Substitutions in a minibinder against a Streptomyces CdiI immunity protein domain

The surface covered by the binder combined helices and loops of a CdiI immunity protein domain-containing protein from Streptomyces. It presented acidic and basic side chains interspersed with alanines, histidines and other aromatic residues. The binder was a helical minibinder of 90 residues. All structures and binding outcomes described here were computed, and none was measured.

Target sequence: MRQKDFMAAGERFPELGELLDAYAFAGNTFTDTVEEPGPALQAYVRQTVGNPDVLERVIAEIDDLLQVGLFSDEIADEVDILPHVEPLAGATVEQCLAVVRYHLDRVRNGGAYQRSASPQTDWEWRKQFPELRHLLAAYFHQDFSRFYQSHTEALDDYFSGTSPEDIAQAAGEIESLLALVDSEEELDRVTEILGLQVYPPDGVPLRQWLADIREIVVHRDPGD

Starting binder sequence: GLNIDLEEVDYMNVRELRYDVHEKLRYLDENYSDTDDIEEWYKVRKMLYDIIRDLYDIERNGSSEYELNKVRKDIKDAYRALKEFVEEES

The predicted pose of the binder on its target:
């Protein structure tokens, strides 16, 4: 019996899965060439440059996959749960991953990628603001009025069902978002990317509403 | 009571899945919000709300077969976690 038969799915290629997820927001197709990384790979690199352990892990995972083979029975269950990204015309997925690996290796060896202070793609916004995305997309969604009578009710539901650590993370993420985004137009776009489908309360601009939520969190008595 | 049919998850569309997950979430909230195992309760509840987020994202933006299959797997994992939590509380 193979060792993988006793392992939970998703344990072998977790970081490669994160990389491939970036392509879902870039047409779900590899667009990387040896000459130039495509936008999904560039976004992934921007998010990982300050974290060399992540970069080492994703390279090792690609090497593992390419050594065993994409269609090997050994890794079939692990591959089945990975994002299925379409290869470039005339290429195989393994060939596309080899190009991806080439660029990641250049970054590992001190390639000229610069970390941006601001997210540049939808995928990056979603990765940098995971708990705010959870609050906005799961509680202030298109069916909001079917589940809640008011913004306060939705916030109370979030607070009652979310750990103190995650609530504090949401407050920090709001602070970071408001520091990164100056214009109301861009704030509208970013919160829409994060899943907001509900207008703020009547007479409350979006920026003020987000600031109000943060103030509520900061002044909550933990354990109440 | 709690009724989970993991095979039915594969045949539900996105809207049906959203309402099914909301129903399981409502069940968790109505029956176990005062649990002594608050850490596991938060974990299971977060799994269900993360899925709700993903289902709304899929409805707005469309989905690949991969995205939908991933969400169905996440639903099954969350439903197993919910079932285990409920069994340990009984």
């Amino acid at each position: 019996m193979r060792q993988k038969d006793f392992m939970a799915a998703g344990e072998r290629f977790p970081e490669l899965g994160e990389l491939l997820d970036a392509y879902a927001f870039a047409g779900n197709t590899f667009t990387d060439t040896v000459e130039e990384p495509g936008p999904a790979l560039q976004a992934y690199v921007r998010q990982t440059v300050g974290n060399p352990d992540v970069l080492e892990r994703v390279i090792a995972e690609i090497d593992d996959l390419l050594q065993v083979g994409l269609f090997s029975d050994e890794i079939a269950d692990e591959v089945d749960i990975l994002p299925h990204v379409e290869p470039l015309a005339g290429a195989t997925v393994e060939q596309c991953l080899a190009v991806v690996r080439y660029h990641l290796d250049r970054v590992r060896n001190g390639g000229a990628y610069q970390r941006s202070a601001s997210p540049q793609t939808d995928w990056e916004w979603r990765k940098q603001f995971p708990e705010l995305r959870h609050l906005l997309a799961a509680y202030f969604h298109q069916d909001f009025s079917r589940f809640y009578q008011s913004h306060t009710e939705a916030l109370d539901d979030y607070f009652s069902g979310t750990s103190p650590e995650d609530i504090a993370q949401a407050a920090g993420e709001i602070e970071s978002l408001l520091a990164l985004v100056d214009s109301e137009e861009e704030l509208d776009r970013v919160t829409e990317i994060l899943g907001l489908q509900v207008y703020p309360p009547d007479g409350v601009p979006l920026r003020q509403w987000l600031a109000d939520i943060r103030e509520i969190v900061v002044h909550r008595d933990p354990g109440d | 009571g709690l009724n989970i049919d993991l095979e039915e998850v594969d045949y539900m569309n996105v809207r049906e899945l959203r309402y099914d997950v909301h129903e399981k979430l409502r069940y968790l909230d109505e029956n176990y919000s005062d649990t002594d195992d608050i850490e596991e309760w938060y974990k299971v509840r977060k799994m269900l709300y993360d899925i709700i987020r993903d289902l709304y994202d899929i409805e707005r933006n469309g989905s690949s077969e991969y995205e939908l299959n991933k969400v169905r797997k996440d639903i099954k994992d969350a439903y197993r976690a919910l079932k285990e939590f409920v069994e340990e509380e009984s």

Each step made one substitution in the template, meaning the best design up to that point. The starting binder was the first template.

The first step, Y66R, replaced a tyrosine in binder helix 4 that lay against target Ile81, Leu82, Pro83 and His84. Predicted affinity fell sharply. The variant could not be placed on the target with confidence, but a charged, flexible arginine was probably a poor substitute for a ring on this largely nonpolar patch.

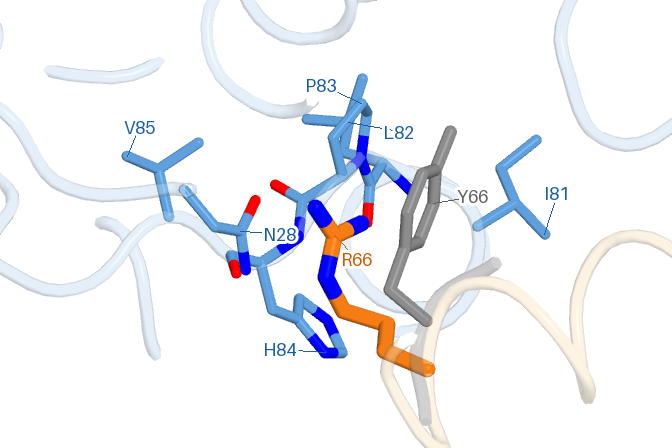
Y66R overlaid on the template's pose, with the old side chain in gray, the new one in orange and target residues, including Ile81, Leu82, Pro83 and His84, in blue. These views use one predicted model apiece and draw its polar contacts as dashes; some don't hold up in repeat predictions, and the text doesn't count them.

Y49F removed the hydroxyl from a helix 3 tyrosine that touched target His134, Ala138 and Tyr139 and hydrogen-bonded to Tyr148 and Asp157. The variant was predicted to bind far worse, and no reliable complex emerged. Because phenylalanine retained the ring, the loss of hydrogen bonding was the likely cause.

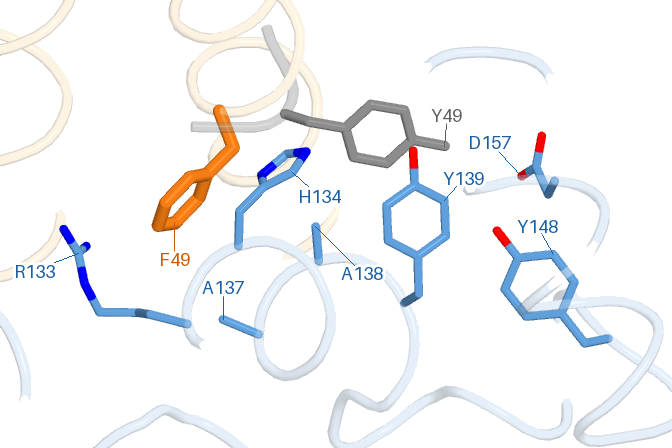
Y49F among target His134, Ala138, Tyr139, Tyr148 and Asp157.

Further along helix 3, Y56S shortened a tyrosine that rested on the target loop from His141 to Asp143, with hydrogen bonds to His141 and Asp143. It scored far below the template, and its binding mode was uncertain. Serine kept a hydroxyl but was presumably too short to reach those partners or cover the loop.

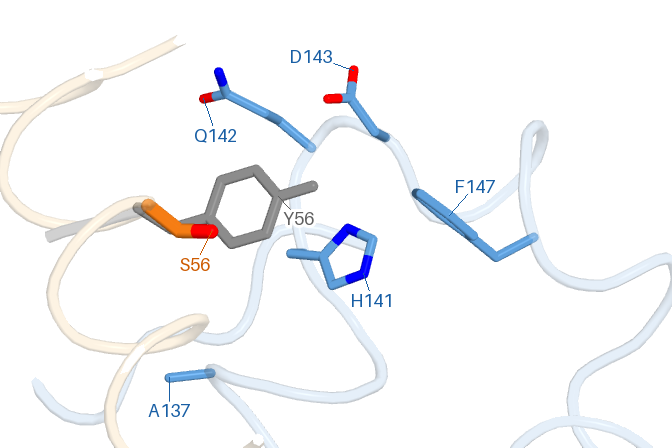
Y56S overlaid on the template's pose beside target His141, Gln142 and Asp143.

Y66F returned to the binder tyrosine on target residues Ile81 to His84 and removed only its hydroxyl. Predicted binding was much weaker, with no dependable placement. The hydroxyl had shown no hydrogen bond to the target, so the contacts did not explain this result.

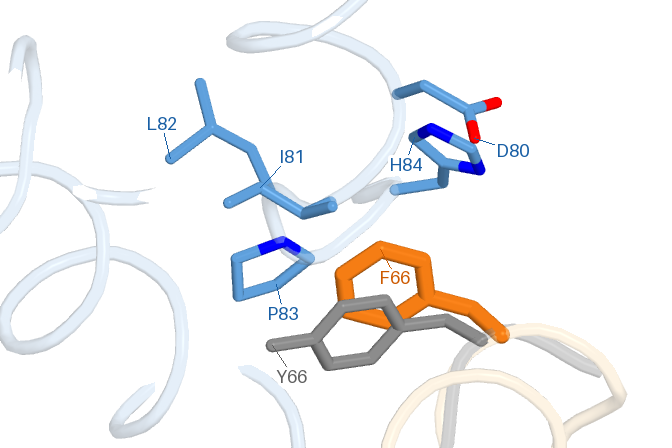
Y66F overlaid on the template's pose beside target residues Asp80 to His84.

In helix 2, R26D reversed the charge of an arginine that had no consistent contact with the target. The substitution was predicted to impair binding severely and left the complex unresolved. No lost contact accounted for this, although added negative charge may have disturbed the binder's helices or disfavored its approach to acidic target residues.

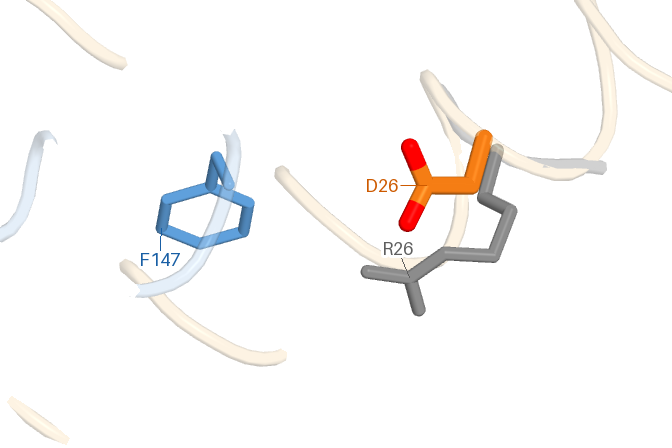
R26D overlaid on the template's pose, with target Phe147.

W41T replaced a helix 3 tryptophan that leaned on target Ser160 and Gly161. Predicted affinity fell steeply, and the binder's position became uncertain. Such small target residues probably left room for a broad ring that threonine could not fill, and threonine is also less favorable in a helix.

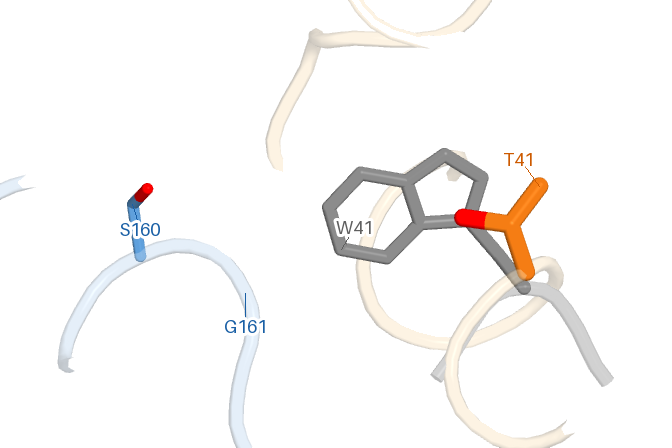
W41T overlaid on the template's pose beside target Ser160 and Gly161.

Y56M put methionine in place of the binder tyrosine that covered target His141, Gln142 and Asp143. This variant scored far below the template and gave no trustworthy pose. Together with Y56S, it suggested that neither a short polar group nor a flexible nonpolar chain could replace a ring bearing a hydroxyl.

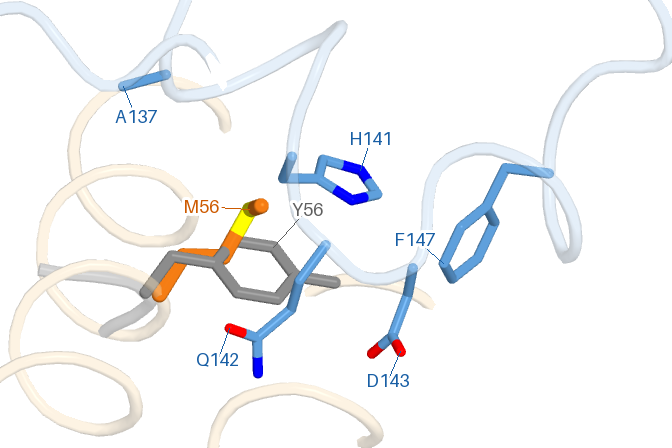
Y56M overlaid on the template's pose beside target His141, Gln142 and Asp143.

R53N changed a helix 3 arginine that lay over target Ala137 and Ala138 and pressed against Arg133, a like charge. Predicted binding was far weaker, and new contacts could not be assigned. Any relief of repulsion was apparently outweighed, perhaps because asparagine is a poor helix former and a polar partner for the alanine methyl groups.

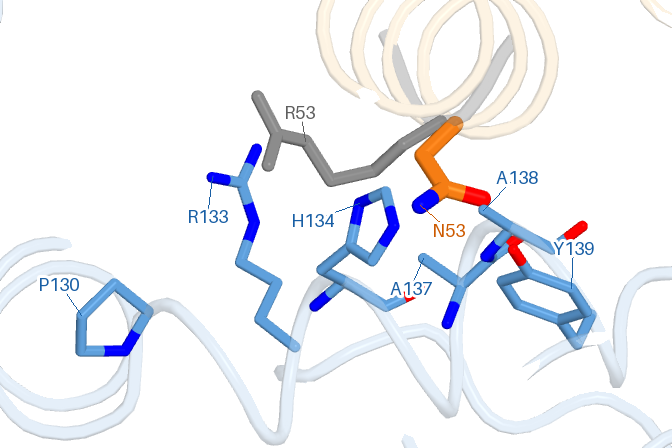
R53N overlaid on the template's pose near target Arg133, Ala137 and Ala138.

K46R exchanged a helix 3 lysine that formed salt bridges with target Glu131 and Asp166 and touched His134. Predicted affinity rose sharply, and the variant became the template. Arginine kept those interactions and added a hydrogen bond to His134, probably because its broad guanidinium group could serve several acceptors at once. Elsewhere, binder Arg60 and the backbone of binder Tyr56 gained hydrogen bonds to target Gln142. Not every shift looked favorable: binder Asp57 lost its salt bridge to target Arg133, for example, and binder Arg18 approached the like-charged target Arg146.

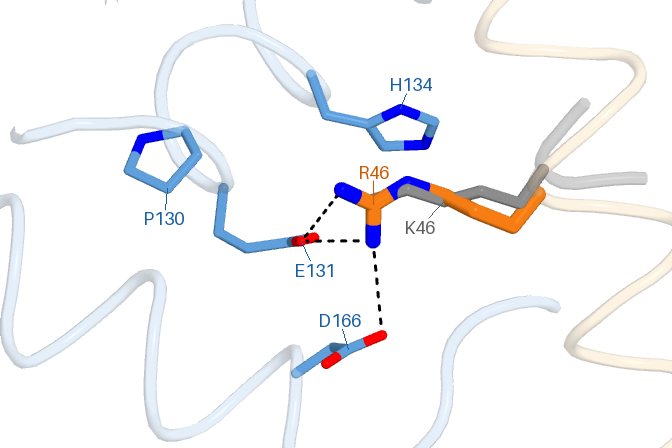
K46R with target Glu131, His134 and Asp166.

On the template carrying K46R, R60K altered the helix 3 arginine that hydrogen-bonded to target Gln142 and lay against Gln197. The variant was predicted to bind worse. Lysine still touched Gln197 but lost the bond to Gln142, suggesting that the reach and donor geometry of arginine mattered here.

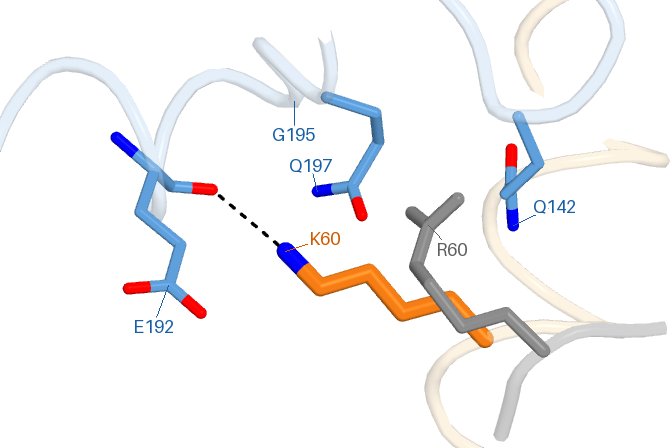
R60K with target Gln142, Gly195 and Gln197.

Y42H placed a smaller ring where a helix 3 tyrosine covered target Gly161, Thr162, Ser163 and Pro164. Predicted binding was essentially unchanged, and the template was kept. Histidine retained all of these contacts except Pro164, which therefore seemed to contribute little.

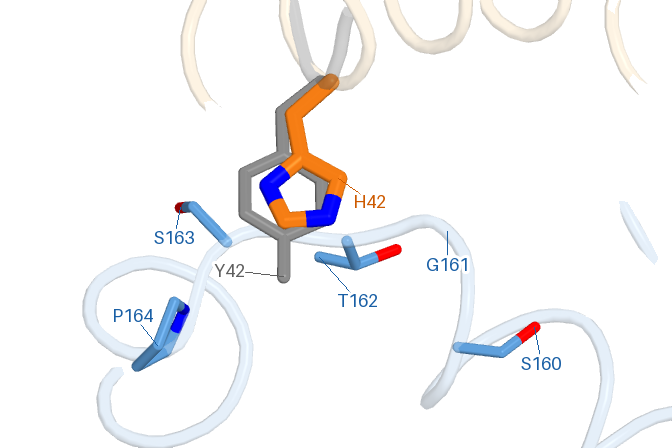
Y42H along target residues Ser160 to Pro164.

R53A trimmed the binder arginine that contacted target Arg133, Ala137 and Ala138. The substitution was predicted to improve binding and was carried forward with K46R. Alanine stayed against both target alanines without bringing a positive charge near Arg133. Unlike asparagine, it was nonpolar and well suited to a helix, which may explain their opposite outcomes, although the two were tested on different templates. Among other shifts, binder Arg45 gained a hydrogen bond to the backbone of target Gly161 and binder Lys70 a salt bridge to target Glu11, while binder Tyr49 lost its bond to target Tyr148.

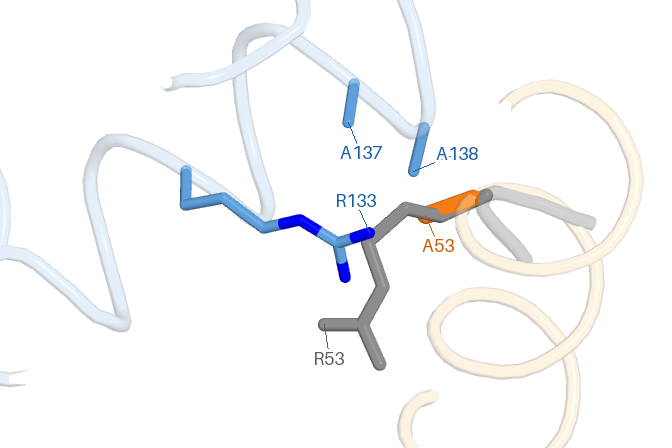
R53A with target Arg133, Ala137 and Ala138.

In helix 4, K70H replaced the lysine that paired with target Glu11 and touched Ile81. It scored about level with the template and was not adopted. Histidine gave up the salt bridge but remained against Ile81 and hydrogen-bonded to its backbone, plausibly an even exchange.

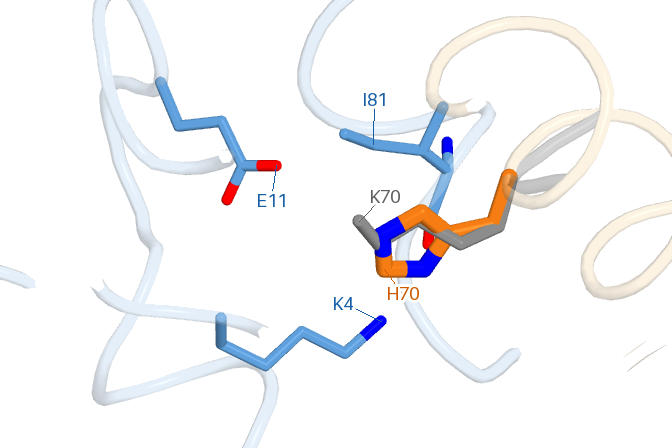
K70H with target Lys4, Glu11 and Ile81.

Y66W enlarged the binder ring lying on target Ile81, Leu82, Pro83 and His84. Predicted affinity held about steady, so tyrosine stayed. Tryptophan covered Leu82 through His84 but no longer touched Ile81. An aromatic ring with a polar group would fit all the variants at this position, but arginine and phenylalanine were tested on the starting binder, which may have been less tolerant of any change.

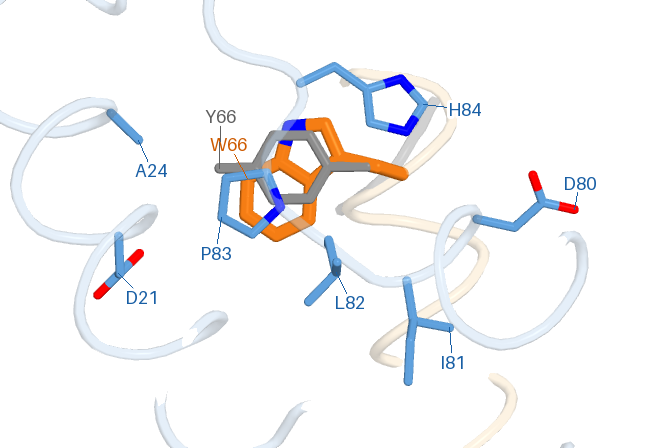
Y66W with target Ile81, Leu82, Pro83 and His84.

D50I introduced a nonpolar side chain where a helix 3 aspartate hydrogen-bonded to target His134. Predicted binding was weaker. Isoleucine touched His134 but could not bond to it, suggesting that this histidine was better served by a polar partner. In helix 4, binder Asn69 also lost its contacts with target Asp80, and binder Lys70 its salt bridge to target Glu11.

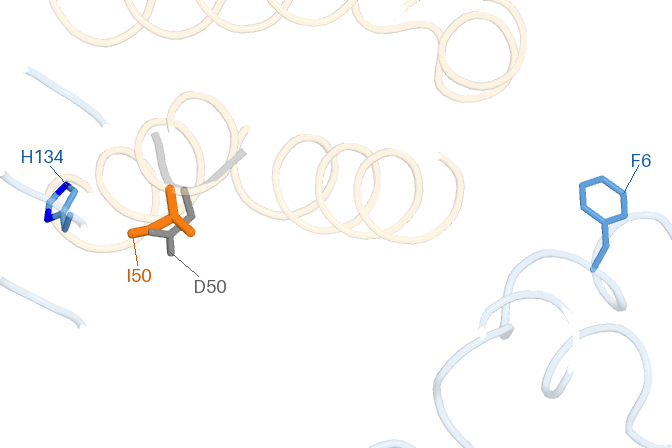
D50I with target Phe6 and His134.

R46N shortened and neutralized the binder arginine that bridged target Glu131 and Asp166 and bonded to His134. The variant scored below the template. Asparagine only grazed His134 and Asp166, and the same helix 4 contacts were lost as with D50I. It probably lacked both the length and the charge to engage the acidic pair.

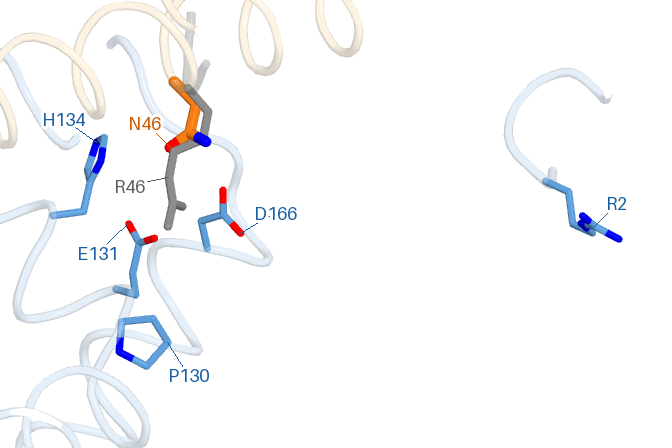
R46N with target Glu131, His134 and Asp166.

K73Y replaced a helix 4 lysine that rested against target Glu11 and Ile81. The variant was predicted to bind about as well as the template, which was retained. Tyrosine contacted target Ala9, Gly10 and Ile81 and hydrogen-bonded to the Gly10 backbone. Target Glu11 lost its salt bridge to binder Lys70 but was also no longer close to the like-charged binder Asp74, so gains and losses may have cancelled.

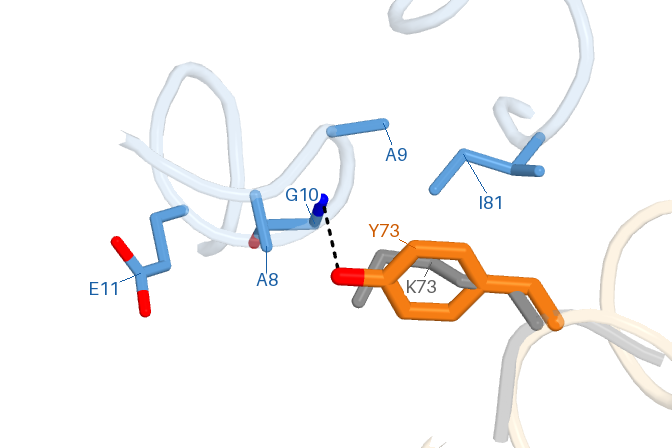
K73Y with target Ala9, Gly10, Glu11 and Ile81.

The best design in the series was K46R+R53A. It was predicted to bind far better than the starting binder, and its interface was modelled with confidence.

Final binder sequence: GLNIDLEEVDYMNVRELRYDVHEKLRYLDENYSDTDDIEEWYKVRRMLYDIIADLYDIERNGSSEYELNKVRKDIKDAYRALKEFVEEES

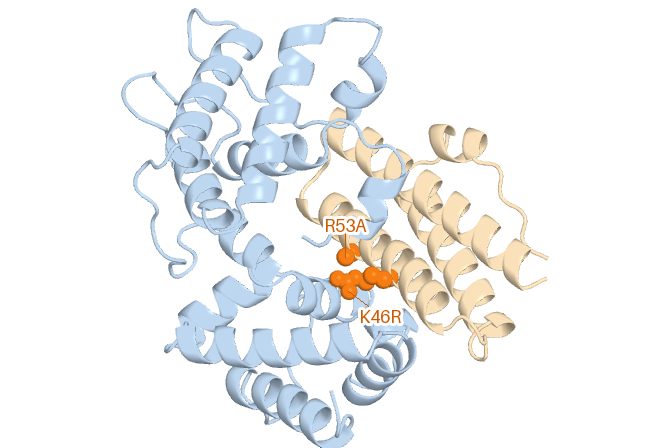
The whole final complex, with the target in pale blue, the binder in pale orange and the side chains of K46R+R53A as orange spheres.

Overall, the predictions favored an interface carried mainly by binder helix 3. They preferred arginine at position 46, facing target Glu131, His134 and Asp166, and a small nonpolar residue at 53, against target Ala137 and Ala138. They also favored hydrogen-bonding tyrosines at 49 and 56, a broad ring at 41, aspartate at 50 for target His134 and arginine at 60 for target Gln142. On helix 4, position 66 covered the patch around target Pro83 with either tyrosine or tryptophan. There was some latitude at 42 and 70, which accepted histidine, and at 73, which accepted tyrosine.

The predictions disfavored asparagine at 46 or 53, arginine or phenylalanine at 66, aspartate at 26, threonine at 41, and substitutions that gave up the side-chain hydrogen bonds at 49, 50, 56 or 60. The largest predicted losses all arose on the starting binder, so their size may not carry over to other templates. In the models, this target was best matched by rings lying across its surface, polar groups long enough to reach their partners, and a compact, nonpolar side chain over the alanines beside its Arg133.